# Binding an exposed strand of CheW

The surface covered in this study belonged to CheW, a bacterial chemotaxis protein. It consisted mainly of β-strands, with a short stretch of helix and several loops, and it mixed hydrophobic side chains with charged ones.

Target sequence: MSAEASSVKYLIFSLNKEYYGIPISKVREVIRFVNITPVHETLKFIKGVINLRGKIIPIIDMRLKFGLQENQYNDRTIFIIVDIHGVKSVFNMGITVESVHDVTDINEETMEKAPEIGLKLKSQYLSGIAKIKDKMIMLLNMDRILTTEDVILMKDFQKNE

Starting minibinder sequence: MSKENREFLRQIIAIFRKAGYVPDTRPDPDNPEVNGISYDRDDDGKITSITSIRFIPKEEAQQ

Computed backbone of the complex, before any changes:
């Protein structure tokens, strides 16, 4: 990477009034809420699928994956379609978010380790924590949020169209 | 589509443009009548809203 690309741009969004970030290079598409088609006999955090220009995209609620309180979806709910890099393939999925705020340049020098207490998320889900203008932003590693078993299940939904 | 919905879309595009990403307006190779932007339409076929936007790096959008 050149010196001009040494920092990583993070898309900042909110869940349950907490700030989160993901590398913007992981984001492929932003979607206003559409009704999710439920999939039966699956994990609770997998809400179902949507049809995006003929492509079946599974949708997860990260709040449920994190063990947080689920709130009702509404017409202001946003889906962010992200790439998940597995060992041998890239997998697309949608995450639900409540709002999108900004993009911020973050590098390793501004990241902090997760505090020992006060976080509700498993540390394995985090690349780090950044403090920006007195706000704590939890920087997610999207590739660590799903287990291999989760990815296999979600890929099966895409195959079954 | 609500005024709030249009303002949200402007904000999203501006955020991504600041990061070096633009909406993907290139025709889809498998269906050239569509691109990376999805629309809702009324009964007369008039666009009423943008429902989704695929973003690509600016460099990729240039030939």
């Amino acid at each position: 990477m050149s010196a001009e690309a040494s920092s990583v741009k993070y898309l900042i969004f909110s869940l349950n009034k907490e700030y989160y970030g993901i590398p913007i290079s992981k984001v492929r598409e932003v979607i206003r809420f559409v009704n999710i088609t439920p999939v039966h006999e699956t994990l609770k955090f997998i809400k179902g699928v949507i049809n995006l220009r003929g492509k079946i995209i599974p949708i997860i609620d990260m709040r449920l994956k994190f063990g947080l309180q689920e709130n009702q979806y509404n017409d202001r709910t946003i889906f962010i379609i992200v790439d998940i890099h597995g060992v041998k393939s890239v997998f697309n999925m949608g995450i639900t978010v409540e709002s999108v705020h900004d993009v911020t340049d973050i590098n390793e020098e501004t990241m902090e380790k997760a505090p020992e207490i006060g976080l509700k998320l498993k540390s394995q889900y985090l690349s780090g924590i950044a403090k920006i203008k007195d706000k704590m932003i939890m920087l997610l590693n999207m590739d660590r949020i799903l287990t291999t078993e989760d990815v296999i299940l979600m890929k099966d939904f895409q195959k079954n169209e | 589509m609500s005024k709030e919905n249009r303002e949200f879309l402007r904000q999203i595009i501006a955020i991504f443009r600041k990061a070096g990403y633009v909406p993907d307006t290139r025709p889809d190779p498998d269906n050239p009548e569509v691109n990376g932007i999805s629309y809702d339409r009324d009964d007369d076929g008039k666009i009423t809203s943008i429902t989704s936007i695929r973003f690509i790096p600016k460099e990729e959008a240039q030939q």

All structures and binding outcomes described here were computed, and none was measured.

In the starting design, the binder's third strand paired with the backbone of CheW Arg28, Val30 and Arg32, while its first helix laid Phe8, Ile12 and Phe16 against the adjoining surface. Each variant was built from the current lead, the best design up to that point, and compared with it. Below, target residues are marked as CheW's or the target's, and all others belong to the binder.

## The second and third strands

Changing serine 38 to threonine and threonine 51 to valine increased predicted affinity. Thr38, on the second strand, kept the hydrogen bond to CheW Arg53 and added packing against CheW Leu52. Val51, on the third, preserved the backbone pairing with target Arg32. The extra nonpolar surface may have outweighed the loss of Ser52's hydrogen bond to target Arg53. This variant became the current lead.

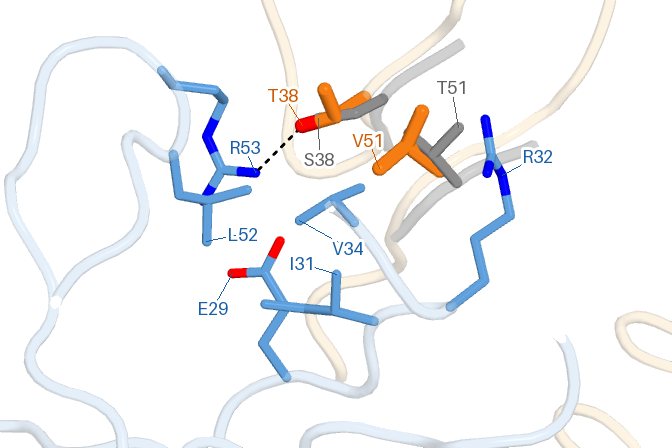
Serine 38 to threonine and threonine 51 to valine near CheW Arg32, Leu52 and Arg53, with old side chains gray, new ones orange and target residues blue. Each close-up shows one of several predicted models, with close polar atoms joined by dashes; the text goes by what most predictions agree on, which may be fewer bonds.

With isoleucine 50 to tyrosine and phenylalanine 55 to tyrosine, the modelled interface deteriorated. Ile50 had only grazed CheW Arg32, whereas Tyr50 lay against CheW Ile31 and Leu52. However, the binder shifted, and Tyr55 met target Ile24 instead of pairing with target Arg28 and covering target Val30. The new packing apparently did not repay the disturbed strand pairing.

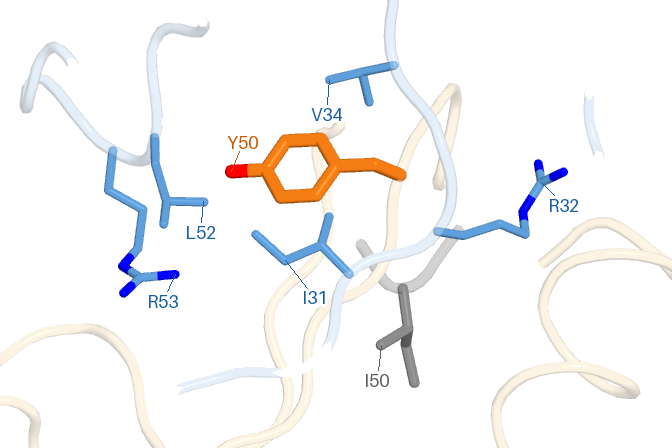
Isoleucine 50 to tyrosine near CheW Ile31 and Leu52, with the old binder superimposed on the new pose.

Asparagine 35 to arginine, combined with threonine 38 to serine, was predicted to diminish binding. Loop residue 35 lost its faint contact with CheW Arg53, and Ser38 kept its hydrogen bond there but no longer reached CheW Leu52. Either the missing methyl group or a positive charge near the target's arginine could have been responsible.

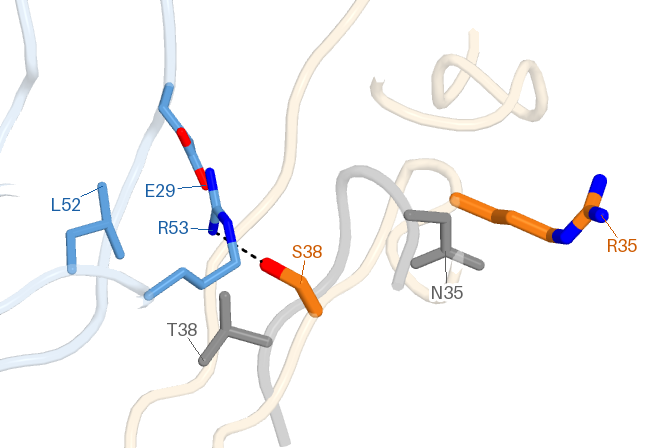
Asparagine 35 to arginine and threonine 38 to serine, with CheW Leu52 and Arg53.

## The helix and its neighboring strand

Predicted affinity rose when glutamate 4 was changed to arginine and isoleucine 12 to methionine. Glu4 had no stable partner in the current lead, whereas Arg4 formed a salt bridge with CheW Asp75 and rested against CheW Arg76 despite their like charges. Met12 covered target Val30 and Val100, as isoleucine had. Nearby, Phe8 gained contact with target Val30 and Ile31, and Gln11 hydrogen-bonded to the backbone of target Val100, suggesting a better-seated helix. Both substitutions were carried forward in the new lead.

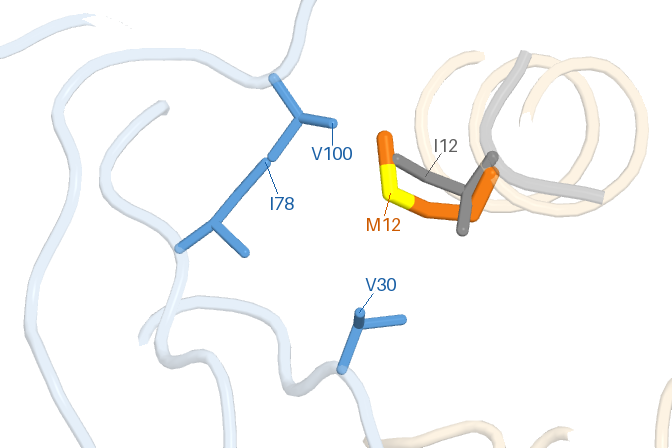
Isoleucine 12 to methionine, with CheW Val30, Ile78 and Val100.

Valine 34 to arginine and arginine 54 to histidine sharply decreased predicted affinity. Val34 had brushed CheW Arg53, but Arg34 found no lasting partner. His54 removed a positive charge near that target arginine, yet gave up most of the packing against CheW Glu29. Arg54's length and charge may have suited this acidic neighbor.

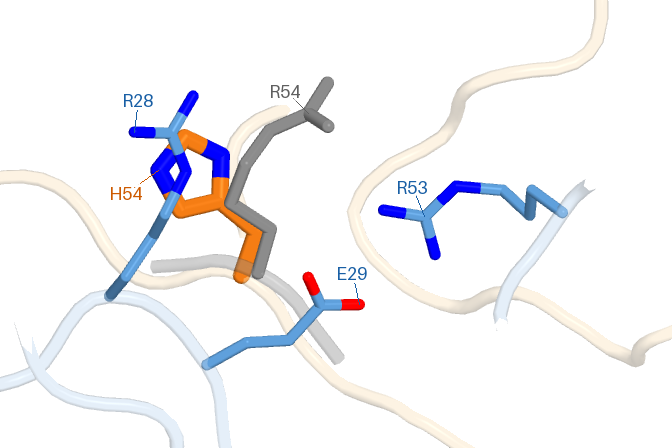
Arginine 54 to histidine, with CheW Arg28, Glu29 and Arg53.

A variant carrying glutamine 11 to tryptophan and valine 51 to tyrosine was predicted to diminish binding greatly. Trp11 traded the hydrogen bond to CheW Val100 for packing against CheW Val100 and His101. Tyr51 retained its strand pairing, added broad packing and bonded to the backbone of target Asn51. Meanwhile, Phe8 lost target Val30, Ile31 and Arg32, so the large rings may have displaced existing contacts.

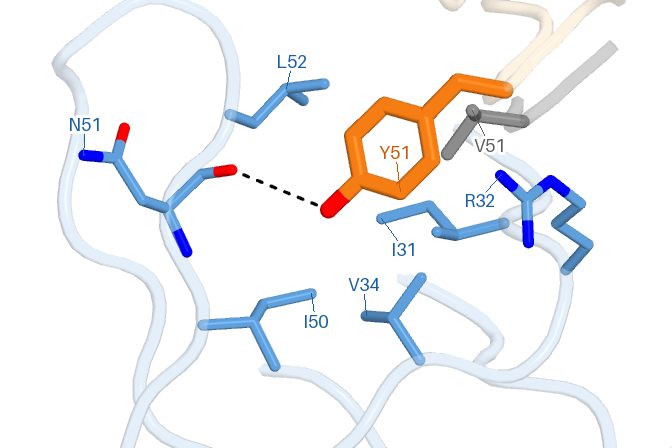
Valine 51 to tyrosine, with CheW Ile31, Arg32, Val34, Asn51 and Leu52.

After isoleucine 50 to methionine and isoleucine 53 to tyrosine, the modelled interface deteriorated markedly. Met50 reached CheW Val34 but lost the backbone hydrogen bond to CheW Arg32, while Tyr53 stayed paired with CheW Val30. The second strand seemed to suffer too: Thr38 left target Leu52, and Asp40 lost its salt bridge with target Arg32.

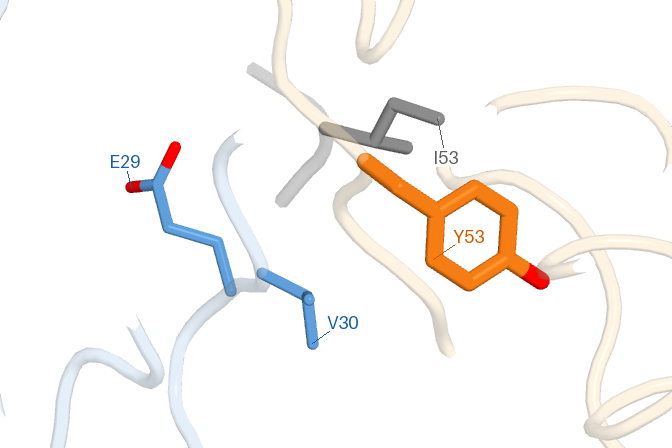
Isoleucine 53 to tyrosine, with CheW Glu29 and Val30.

Substituting methionine 12 to lysine and aspartate 40 to asparagine caused a large fall in predicted affinity. Lys12 still touched CheW Val100 and bonded to its backbone, but abandoned CheW Val30. Neutral Asn40 could not maintain the salt bridge with target Arg32. Placing a charge on a hydrophobic patch and breaking an ion pair were both plausible costs.

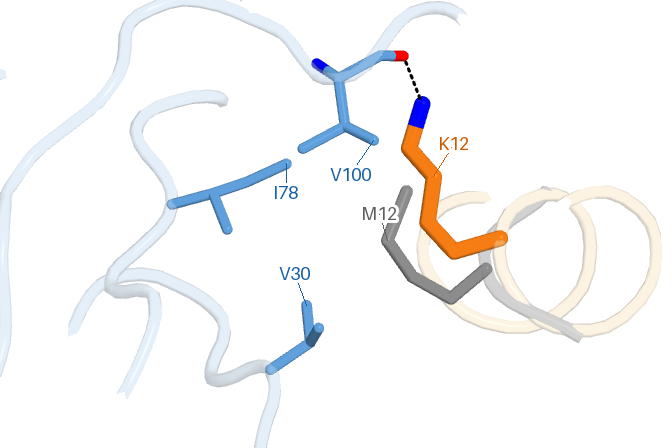
Methionine 12 to lysine, with CheW Val30, Ile78 and Val100.

Arginine 4 to glutamate and threonine 38 to serine, both returns to starting residues, were predicted to diminish binding substantially. The salt bridge to CheW Asp75 and the packing against CheW Leu52 disappeared. Because Met12 and Val51 remained, the result suggested that at least one of Arg4 and Thr38 mattered in its own right.

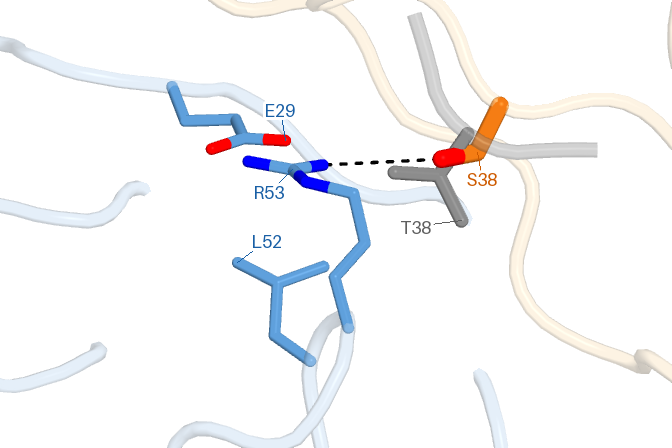
Threonine 38 to serine, with CheW Glu29, Leu52 and Arg53.

## The helix tip and the sheet

Predicted affinity dropped steeply with alanine 19 to arginine and isoleucine 53 to proline. Ala19 had rested on CheW Val103 and Ile53 had paired with CheW Val30, but the variant could not be placed reliably, leaving its contacts unknown. Proline lacks the amide hydrogen used in strand pairing, and arginine may have been too large for alanine's place.

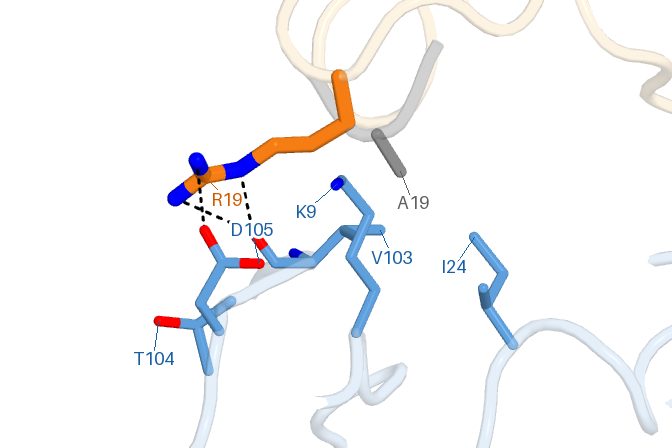
Alanine 19 to arginine, with CheW Lys9, Ile24 and Val103.

Lysine 18 to isoleucine, together with tyrosine 21 to tryptophan, made the modelled interface much worse. Ile18 offered nothing in place of lysine's salt bridge with CheW Asp102, while Trp21, on the first strand, met CheW Ile24 as tyrosine had. The lost ion pair was the more visible explanation, although the larger ring could also have contributed.

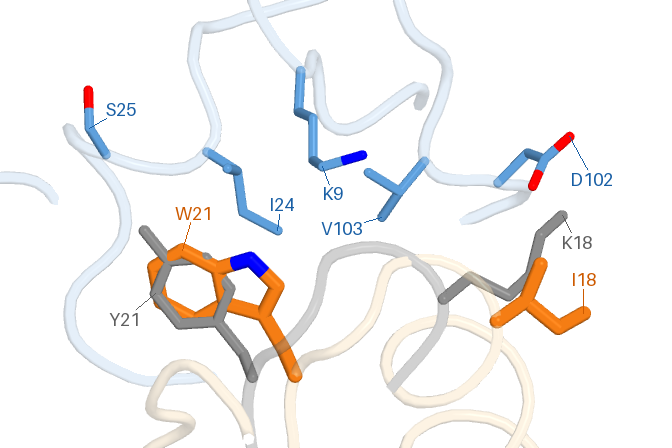
Lysine 18 to isoleucine and tyrosine 21 to tryptophan, with CheW Ile24 and Asp102.

## Along the paired strand

Changing asparagine 5 to glutamine and phenylalanine 55 to tyrosine decreased predicted affinity. Residue 5 remained at the fringe of CheW Arg32, and Tyr55 kept phenylalanine's contacts with CheW Arg28 and Val30. These local contacts did not explain the result, though Phe8 withdrew from target Val30, Ile31 and Arg32.

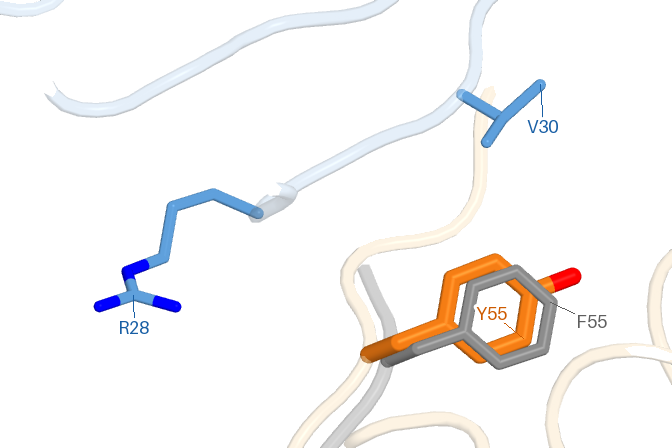
Phenylalanine 55 to tyrosine, with CheW Arg28 and Val30.

Isoleucine 50 to tryptophan and isoleucine 53 to methionine were predicted to diminish binding severely. Both positions kept their backbone hydrogen bonds, and Trp50 spread across CheW Val30, Ile31 and Arg32. Phe8 lost its hold on target Ile31 and Arg32, which suggested that the rings competed for one surface. Removing β-branched residues, which favor strands, may have added to the cost.

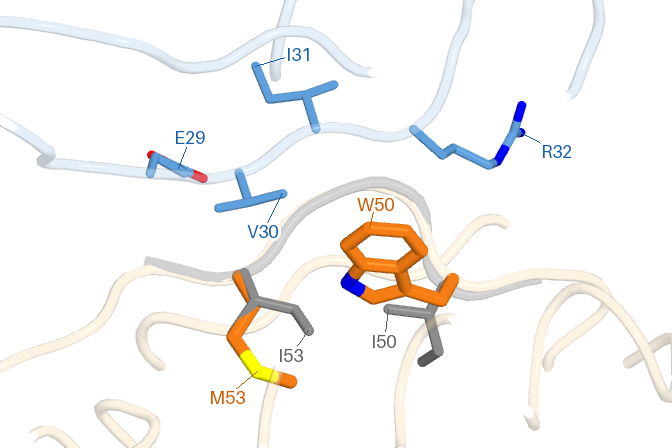
Isoleucine 50 to tryptophan and isoleucine 53 to methionine, with CheW Val30, Ile31 and Arg32.

## The rim of the interface

When arginine 4 was changed to glycine and asparagine 35 to tyrosine, predicted affinity fell considerably. Gly4 lost the contacts with CheW Asp75 and Arg76, and Tyr35 did not keep even asparagine's light touch on CheW Arg53. Glycine's flexibility may also have loosened the helix.

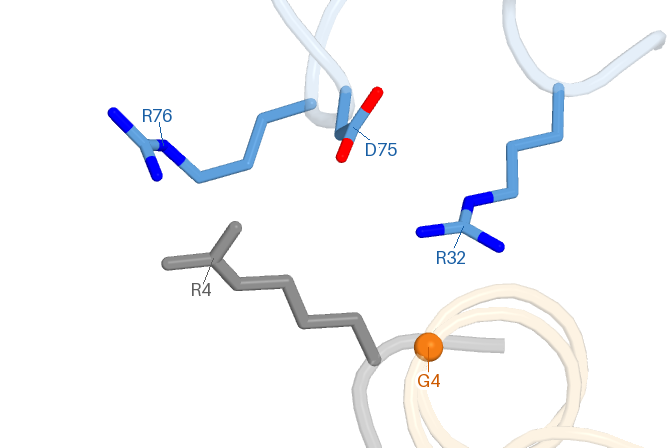
Arginine 4 to glycine, with CheW Arg32, Asp75 and Arg76.

The modelled interface deteriorated greatly with alanine 19 to glycine and valine 51 to threonine. Lacking alanine's methyl group, Gly19 only skimmed CheW Val103, and Ile15 lost contact with that residue. Thr51 remained paired with target Arg32 but was more polar than valine. A less stable helix tip was one possible cause.

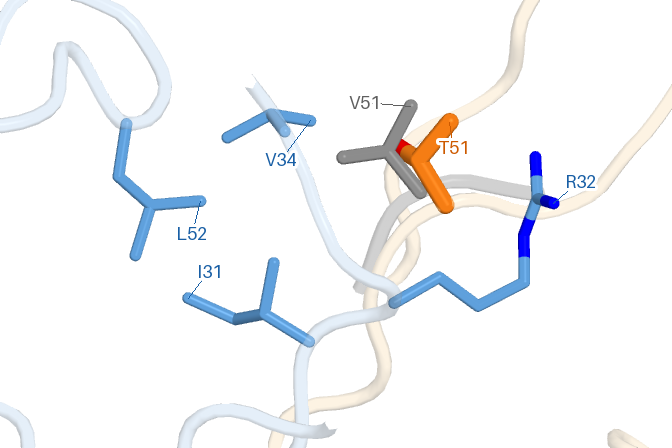
Valine 51 to threonine, with CheW Ile31, Arg32, Val34 and Leu52.

Aspartate 40 to serine and phenylalanine 55 to alanine brought a large decrease in predicted affinity. Ser40 lost the salt bridge with CheW Arg32, and Ala55 lost both the pairing with CheW Arg28 and the packing against CheW Val30. The binder shifted and Met12 and Phe16 shed hydrophobic contacts, as though the replaced side chains had helped hold it in position.

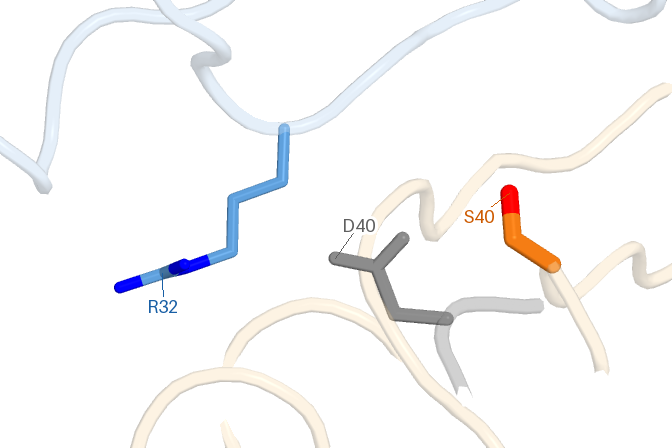
Aspartate 40 to serine, with CheW Arg32.

Combining arginine 4 to tyrosine with phenylalanine 55 to leucine was predicted to diminish binding sharply. Tyr4 still leaned on CheW Arg76 but could not form the salt bridge with CheW Asp75. Leu55 retained the contacts with target Arg28 and Val30. The missing charge was a likely factor, though leucine may also have fitted less well than the ring.

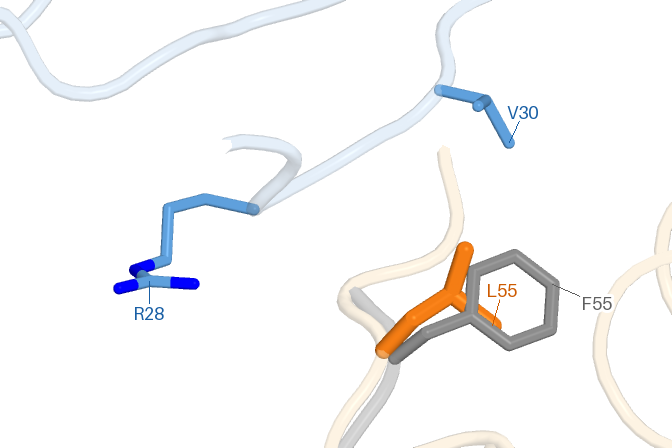
Phenylalanine 55 to leucine, with CheW Arg28 and Val30.

## The interface as a whole

The best design was the lead established by the fourth variant. It carried glutamate 4 to arginine, isoleucine 12 to methionine, serine 38 to threonine and threonine 51 to valine. Its interface was modelled with confidence, and its predicted affinity was far above that of the start.

Best sequence: MSKRNREFLRQMIAIFRKAGYVPDTRPDPDNPEVNGITYDRDDDGKITSIVSIRFIPKEEAQQ

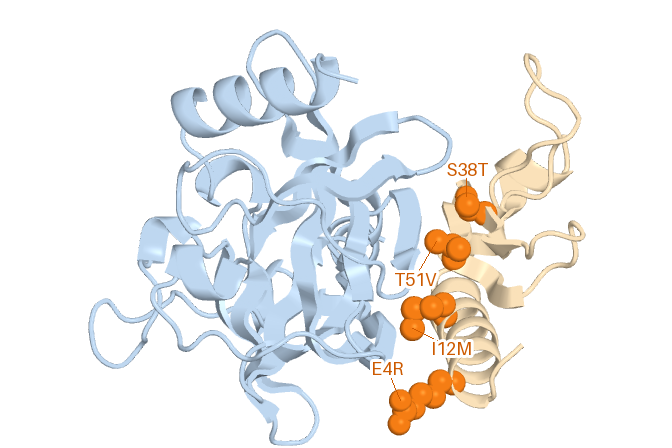
The whole complex, with CheW pale blue, the binder pale orange and side chains that differ from the start as orange spheres.

Because substitutions came in pairs, the preference at any single position remained an inference. The predictions favored a binder strand paired through Val51, Ile53 and Phe55 with CheW Arg32, Val30 and Arg28, with β-branched hydrophobic residues at positions 50, 51 and 53 and phenylalanine at 55. Beside it, they favored a nonpolar helix face of Phe8, Met12, Ile15, Phe16 and a small Ala19, covering the patch around target Val30, Val100 and Val103.

Around this core, the favored side chains complemented the target's charges: Arg4 for CheW Asp75, Lys18 for CheW Asp102, Asp40 for CheW Arg32, and Arg54 alongside CheW Glu29. Thr38 supplied both a hydrogen bond to target Arg53 and packing against target Leu52. The predictions argued against variants that removed these partners, put a charge at position 12, or introduced glycine into the helix or proline into the paired strand. They also disfavored variants with large aromatic residues at 50 or 51, where new contacts came with the loss of established ones.